# Mutating a nanobody against a bacterial YdhR family protein

A proline in a loop just past the end of a helix is the landmark of this site on the target, a bacterial YdhR family protein. A threonine and a glutamine flank it, and the nearby helices present a mixture of aliphatic and polar side chains.

Target sequence: MHILIAEFSYSLTEAQLLATAEQLAPNFSAIPGCYEKTWLIDAATSTAGGVYKFRDEASLRAYLASPLWKGVESTPQFTNLTTRVFGVMDAATRVTHGTPAEPATR

Starting nanobody: QVQLQESGGGLVQPGGSLRLSCAASGTISNIISMGWYRQAPGKERELVASILITGVADYAESVEGRFTISRDNVKNTLYLQMNSLKPEDTAMYYCRDYDSGSWGQGTQVTVSS

The two are predicted to dock like this:
């Protein structure tokens, strides 16, 4: 399992950003190999982002090459985009009952 | 792939109006935002207006209040209503789809007396 953390500044109102996220959410739910996305907002700093959980690094890399990601990168209202990619410490994560790479059979 | 075709350019007198259209075709699934750019001779291509899938729009200062960008998400068509045209608005106007990074071939707008 790999995690993508993205964040960016937005030039929209908070209400406009939330409406945009809701309208786009179905498109993000269809990302191949992405089984969870948590949508992030810090309205005090006009910062938004997402935590994406991918089945594997290959699926994460495919998303970063996709038209959907290119739209995120290129949209003029979204600036200062940063990304970080992480693997998951599986054993420790299981102790805290975090999301595994695939559902455990138990 | 997305293919973009602009239309609606032409010759117009100062103070006149034009409406540009950009028809998007091909495989279109997710269009977060689209925009209009323009390029005058000897200048770099500049952003004129952009619009999100929600209809929220942003404009360059030079066109604020005179131009209106809109989109029809059903027809996948982008519009630019240009009112109170000035000679400095003379340029080749380009449509852009940010999701695909595609550009149209452009439509010429010429404002002269």
């Amino acid at each position: 399992m790999h995690i993508l953390i993205a964040e960016f500044s937005y030039s929209l109102t908070e209400a406009q950003l939330l409406a945009t996220a809701e309208q786009l959410a179905p498109n993000f739910s269809a990302i191949p190999g992405c089984y969870e996305k948590t949508w992030l907002i810090d309205a005090a700093t006009s910062t938004a982002g997402g935590v994406y959980k991918f089945r594997d690094e290959a699926s994460l890399r495919a998303y970063l090459a996709s038209p959907l990601w290119k739209g995120v990168e290129s949209t003029p209202q979204f600036t200062n985009l940063t990304t970080r990619v992480f693997g998951v410490m599986d054993a420790a994560t299981r102790v805290t009952h975090g999301t595994p790479a695939e559902p455990a059979t138990r | 792939q997305v293919q973009l075709q602009e239309s609606g350019g032409g010759l117009v007198q100062p103070g006149g109006s034009l409406r540009l259209s950009c028809a998007a075709s091909g495989t279109i699934s997710n269009i977060i935002s689209m925009g209009w750019y323009r390029q005058a001779p000897g200048k770099e291509r500049e952003l004129v207006a952009s619009i999100l899938i929600t209809g929220v729009a942003d404009y360059a200062e030079s066109v604020e209040g005179r131009f209106t960008i809109s989109r029809d998400n059903v027809k996948n068509t982008l519009y630019l209503q240009m009112n109170s045209l000035k000679p400095e608005d003379t340029a080749m106007y380009y449509c852009r789809d940010y999701d695909s990074g595609s550009w149209g071939q452009g439509t010429q707008v010429t404002v002269s007396s």

All structures and binding effects here are computed, not measured. Numbering is sequential along each chain and follows no antibody scheme.

In the starting model, the binder's CDR1 lays I32 against target L24, L68, G71 and V72, while N30 and S33 hydrogen-bond to target N27 and T75, respectively. CDR2 covers target L12, Q16, T20, Q23, L24 and Q77. The proline, target P76, meets the binder's framework L47 and CDR3 Y98.

## Trial 1: S33H

S33H is predicted to bind far worse than the starting design. This CDR1 serine rests against target T75 and hydrogen-bonds to it. Histidine can also form hydrogen bonds, but its ring needs much more room. The variant has no reliable binding pose, so crowding is only an inference.

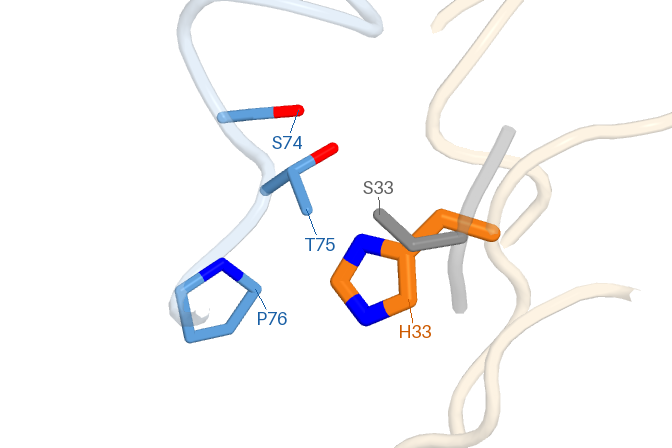
Binder S33H near target S74, T75 and P76, with the old side chain gray, the new one orange and target residues blue. Throughout, dashed lines are the polar contacts of just the one model drawn; the discussion ignores those that don't recur across predictions.

## Trial 2: S33F

With S33F, predicted affinity is far lower than at the start. Phenylalanine removes the hydroxyl that bonds to target T75 and adds a large nonpolar ring, and the binder cannot be placed with confidence. That polar and nonpolar rings fare alike suggests a size limit.

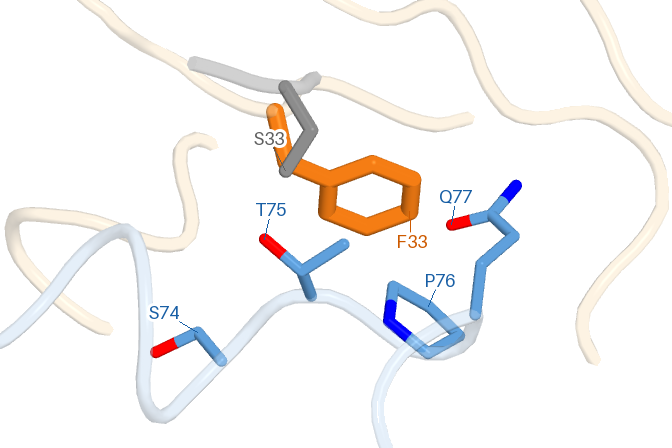
Binder S33F beside target S74, T75, P76 and Q77.

## Trial 3: I32Y + V56L

I32Y + V56L is a much poorer predicted binder, so the starting design stays. Binder I32 sits on the nonpolar patch of target L24, L68, G71 and V72, while V56 in CDR2 touches target Q16. No dependable pose emerges after both are enlarged. Tyrosine may be too bulky for the patch, but the two mutations cannot be judged separately.

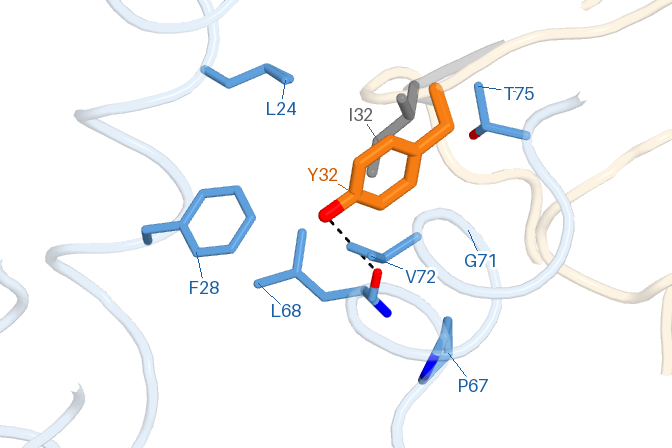
Binder I32Y among target residues including L24, L68, G71 and V72.

## Trial 4: I31T

I31T is predicted to improve binding and becomes the best design so far. Neither isoleucine nor threonine keeps a steady target contact at this CDR1 position, so the changes show up elsewhere. Binder N30 now bonds to target N27 through a backbone hydrogen bond, I53 gains a backbone bond to target Q23, and I32 reaches target T75. Binder S33 loses its hydrogen bond to T75. The smaller, more polar residue may act indirectly, by letting the loop settle differently.

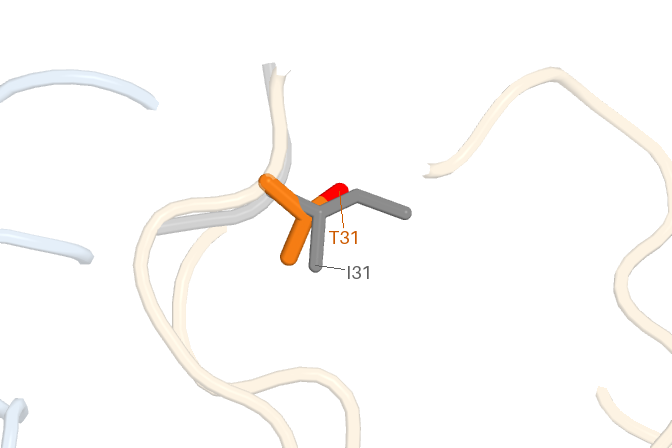
Binder I31T, with no target residue close enough to be drawn.

## Trial 5: S33H

S33H, now made on top of I31T, gives far lower predicted affinity and is dropped. In this background the serine touches target T75 without a hydrogen bond, yet histidine still leaves no trustworthy pose. That points toward bulk as the problem, more than the loss of a bond.

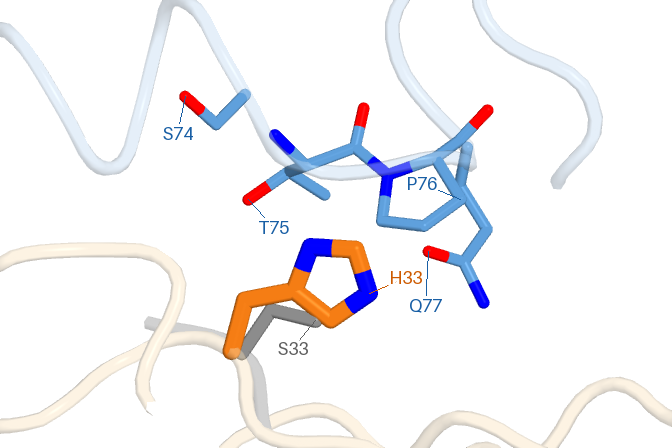
Binder S33H laid onto the earlier design's pose, near target S74, T75, P76 and Q77.

## Trial 6: T54S + D58K

The modelled interface improves with T54S + D58K, and both CDR2 mutations are carried forward. Binder T54 lies against target T20 and Q23, whereas serine, a methyl group smaller, gives up Q23 and adds a hydrogen bond to T20. At binder position 58, lysine stays against target Q77 but loses the hydrogen bond aspartate makes there. Elsewhere, binder S50 picks up target P76, and I32 leaves target T75. The new bond or the charge reversal could be responsible, and neither mutation is tested alone.

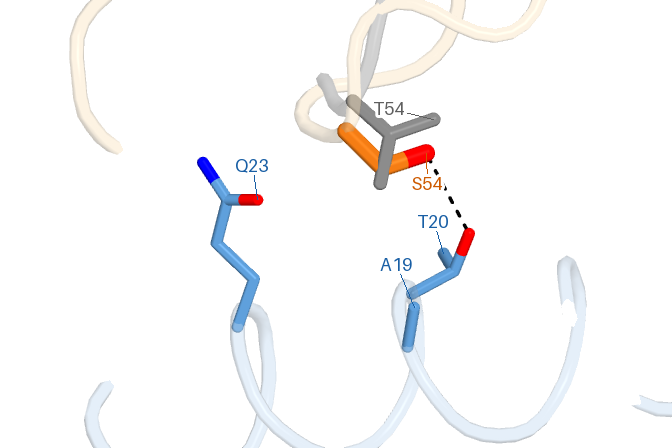
Binder T54S next to target A19, T20 and Q23.

## Trial 7: L52D

L52D is predicted to impair binding severely. This CDR2 leucine contacts target L12 and Q77, and with aspartate no convincing pose is found. A likely reason is that a carboxylate is costly to strip of water, and a neighbor like L12 offers nothing in return.

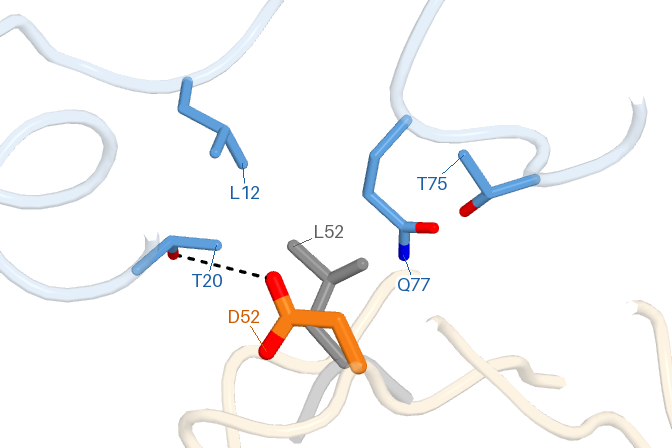
Binder L52D with target L12, T20, T75 and Q77.

## Trial 8: I32D + D99H

I32D + D99H is predicted to bind far worse than the best design so far. Binder residue 32 leaves target L24, L68, G71 and V72 and only grazes N27. In CDR3, residue 99 moves from target G71 to L68 and N27, hydrogen-bonding to the latter.

The pose shifts as well. Binder S50 and V56 gain backbone bonds to target Q77, but N30 loses its bond to target N27 and S33 comes off target T75. Putting a charge at the nonpolar patch is the plausible cause, though the histidine may contribute.

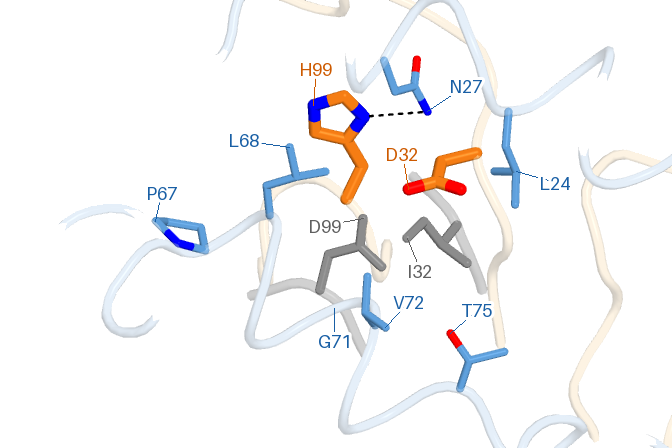
Binder I32D + D99H near target L24, N27, L68, G71 and V72.

## Trial 9: D99E

Predicted affinity is higher with D99E, which is kept. Glutamate has the same charge with an extra methylene, and it lies against target P67 and L68 where aspartate touches G71. Binder S33 regains its hydrogen bond to target T75, although it no longer packs there. Binder V56 gains a backbone bond to target Q77, K58 reaches target P76, and I32 loses target L68. Longer reach seems useful, but the benefit may be spread across these adjustments.

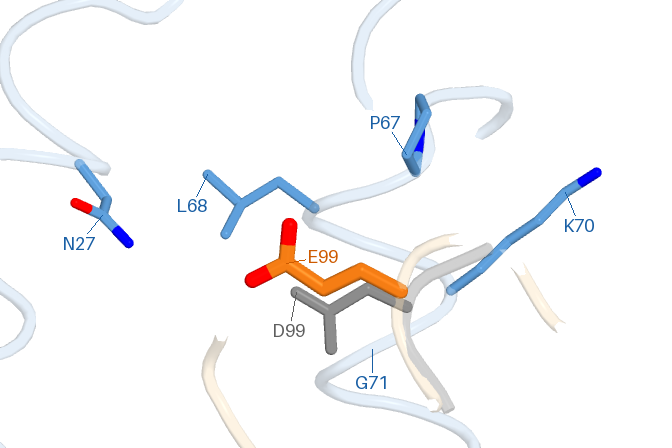
Binder D99E beside target N27, P67, L68, K70 and G71.

## Trial 10: I53S + S54L

I53S + S54L makes a far poorer predicted binder. Before the change, binder I53 leans on target Q23 and L24, and S54 hydrogen-bonds to target T20. The pair reverses this order of nonpolar and polar side chains, and the binding pose becomes uncertain. Lost packing, the lost hydroxyl or both could explain it.

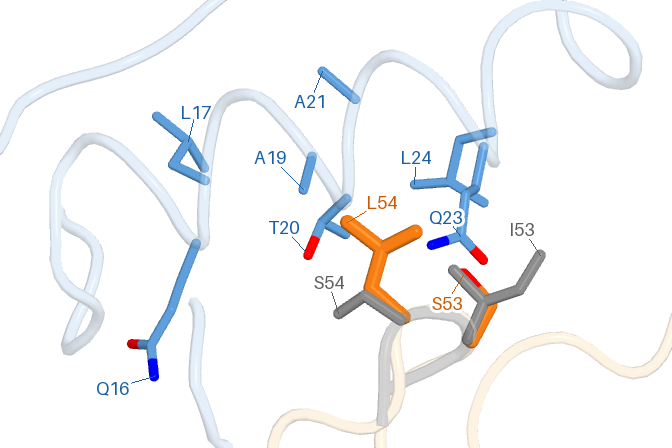
Binder I53S + S54L laid onto the earlier design's pose, near target T20, Q23 and L24.

## Trial 11: Y98L

The modelled interface deteriorates with Y98L, so tyrosine stays. Leucine touches the same target residues from CDR3, S74 and P76. Elsewhere, binder S33 loses its hydrogen bond to target T75, and E99 gains contact with target G71. Flat aromatic rings often pack well against proline, and a branched aliphatic side chain may be a weaker substitute.

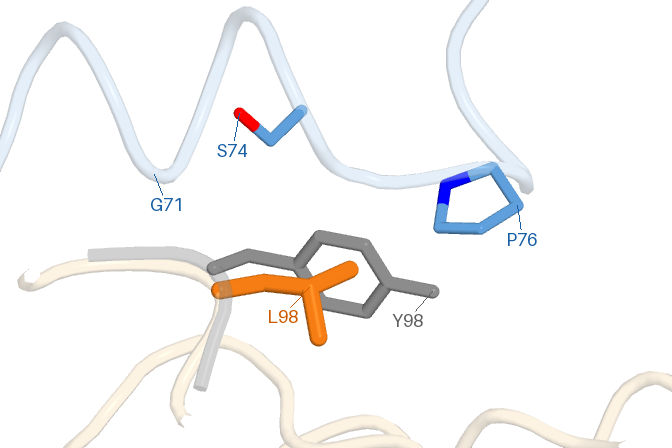
Binder Y98L with target G71, S74 and P76.

## Trial 12: S54P

S54P lowers predicted affinity sharply. The serine's hydrogen bond to target T20 disappears, and the binder adopts a different pose, with the proline against target S74 and T75. Proline has no hydroxyl or backbone NH and restricts the loop's shape, any of which could undo the original fit.

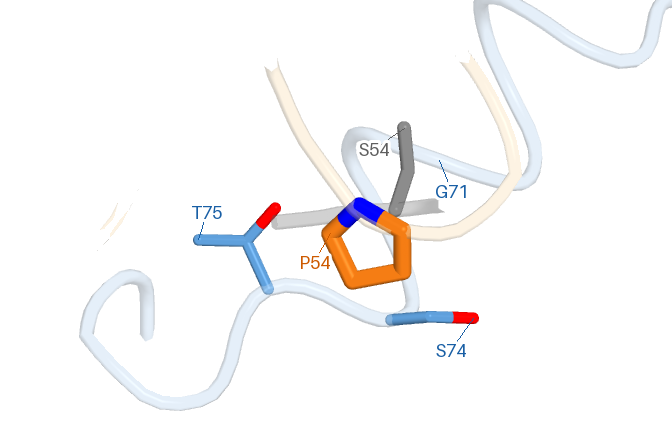
Binder S54P near target G71, S74 and T75, with the old binder laid onto the new pose.

## Trial 13: K58L

K58L is predicted to bind much worse. In the best design so far, binder K58 lies along target P76 and Q77 and hydrogen-bonds to the P76 backbone. Leucine keeps some hydrocarbon surface but is shorter and has no side-chain donor. No credible pose results, which suggests that a polar tip matters here.

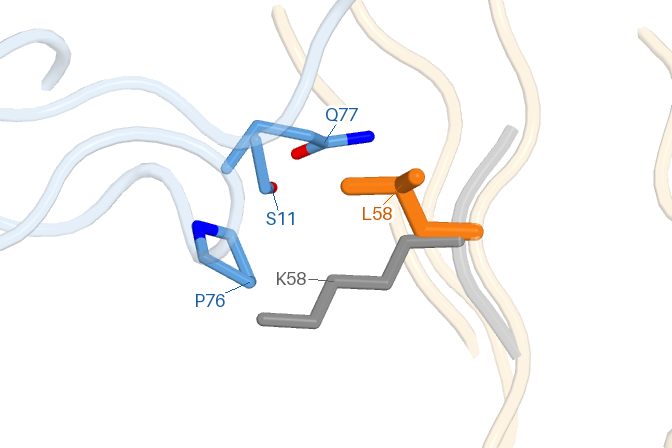
Binder K58L laid onto the earlier design's pose, with target S11, P76 and Q77.

## Trial 14: L52F

With L52F, the modelled interface deteriorates greatly. Phenylalanine keeps leucine's contacts with target L12 and Q77 and adds T20, T75 and F78. However, binder V56 loses its backbone bond to target Q77, and E99 comes away from target L68. The ring may act as a wedge, touching more of the target while disturbing the fit elsewhere.

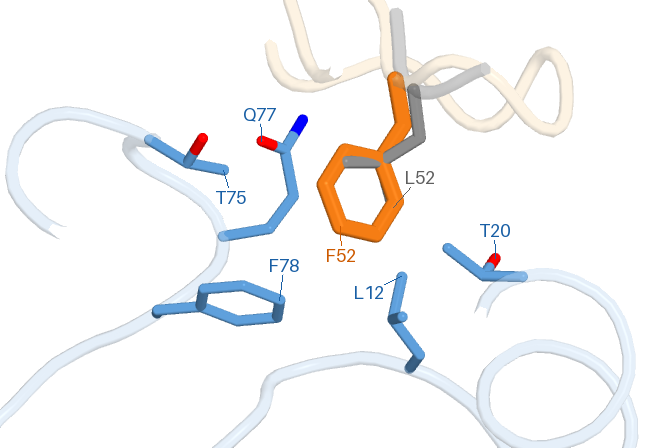
Binder L52F among target L12, T20, T75, Q77 and F78.

## Trial 15: Y98H

Y98H is a better predicted binder and becomes the best design so far. Histidine keeps tyrosine's contacts with target S74 and P76, while binder S33 settles back against target T75 and S50 gains a backbone bond to target Q77. Taken with Y98L, this suggests that a flat ring suits the position and that a smaller one lets neighboring residues fit the target loop more closely.

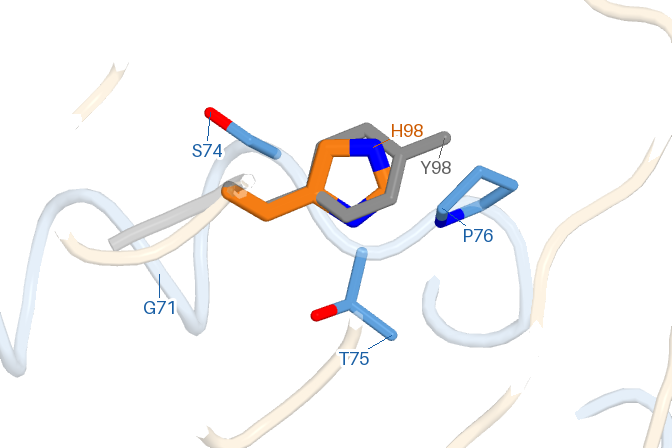
Binder Y98H beside target G71, S74, T75 and P76.

## Trial 16: L52A

Predicted affinity is far lower with L52A. A methyl group probably cannot fill the space leucine occupies against target L12 and Q77, and the variant has no well-defined pose. Smaller, larger and charged replacements have now all fared badly at this position.

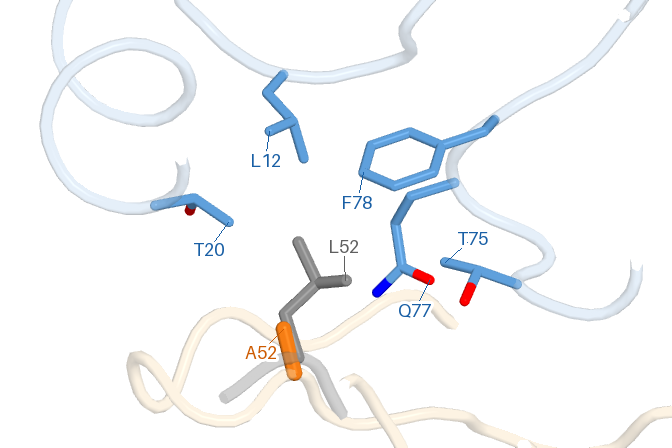
Binder L52A laid onto the earlier design's pose, near target L12, T20, T75, Q77 and F78.

## Trial 17: R96N

R96N leaves predicted binding about the same and is not carried forward. This CDR3 arginine only brushes target S74, and asparagine makes no lasting contact. Losing both length and charge to so little effect fits a position at the edge of the interface.

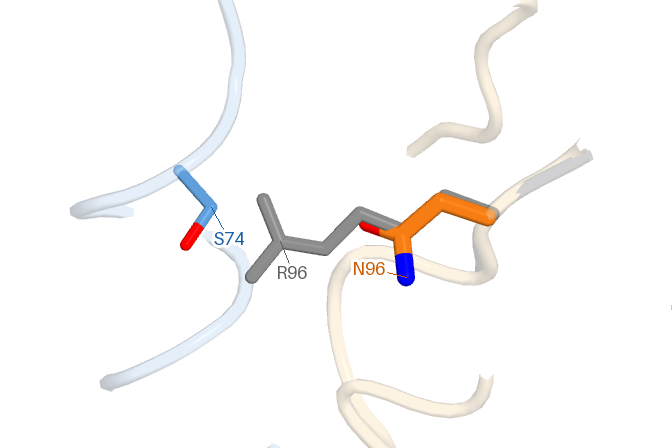
Binder R96N near target S74.

## Trial 18: L52F + S54R

L52F + S54R is predicted to impair binding heavily. It replaces both the leucine against target L12 and Q77 and the serine bonded to target T20 with larger residues, and the complex cannot be modelled reliably. L52F is already very damaging alone, so this shows only that arginine does not rescue it.

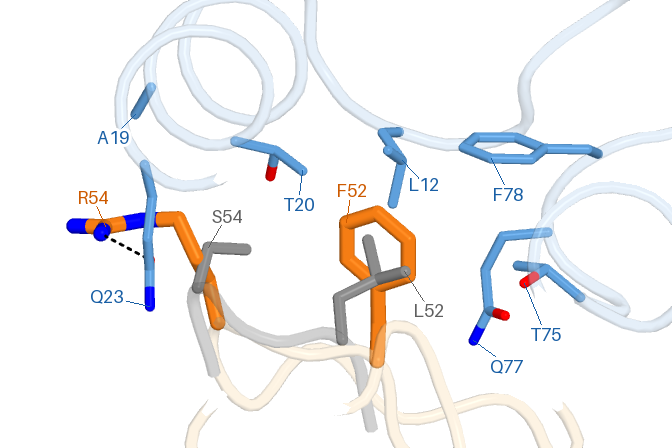
Binder L52F + S54R among target residues including L12, T20, Q23 and Q77.

## The final design: I31T + T54S + D58K + Y98H + D99E

The overall best is the design from trial 15. It is predicted to bind far better than the start, and its interface is modelled with confidence.

Final sequence: QVQLQESGGGLVQPGGSLRLSCAASGTISNTISMGWYRQAPGKERELVASILISGVAKYAESVEGRFTISRDNVKNTLYLQMNSLKPEDTAMYYCRDHESGSWGQGTQVTVSS

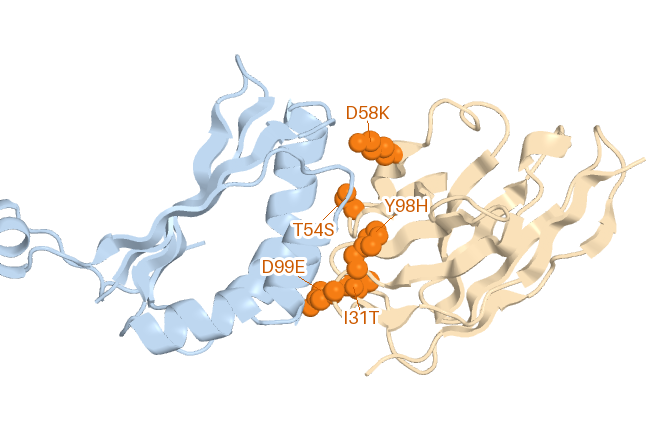
The whole final complex, with the target pale blue, the binder pale orange and the side chains that differ from the start as orange spheres.

## What this target wants from a binder

The predictions favor a close, polar fit around the target's T75, P76 and Q77 loop. On the binder, that means a small serine at 33 bonding to T75, S50 and V56 bonding to Q77, and a lysine at 58 reaching the P76 backbone. Binder L47 and a ring at 98 lie against the proline, with histidine preferred to tyrosine, and tyrosine to leucine.

Next to that loop, they favor medium-sized aliphatic residues: binder I32 on target L24, G71 and V72, binder L52 on target L12 and Q77, and binder I53 on target Q23 and L24. The evidence is strongest for L52, since the other two change only in pairs. The best design also has a small hydroxyl at 54 facing target T20, glutamate at 99 reaching target L68, and threonine at 31, which appears to help without steady contact.

The predictions argue against rings at binder position 33, a change of size or charge at 52, proline at 54 and leucine at 58. More tentatively, they disfavor bulk or charge at 32. The mutations they reward are mostly modest changes of shape that leave the aliphatic contact residues in place.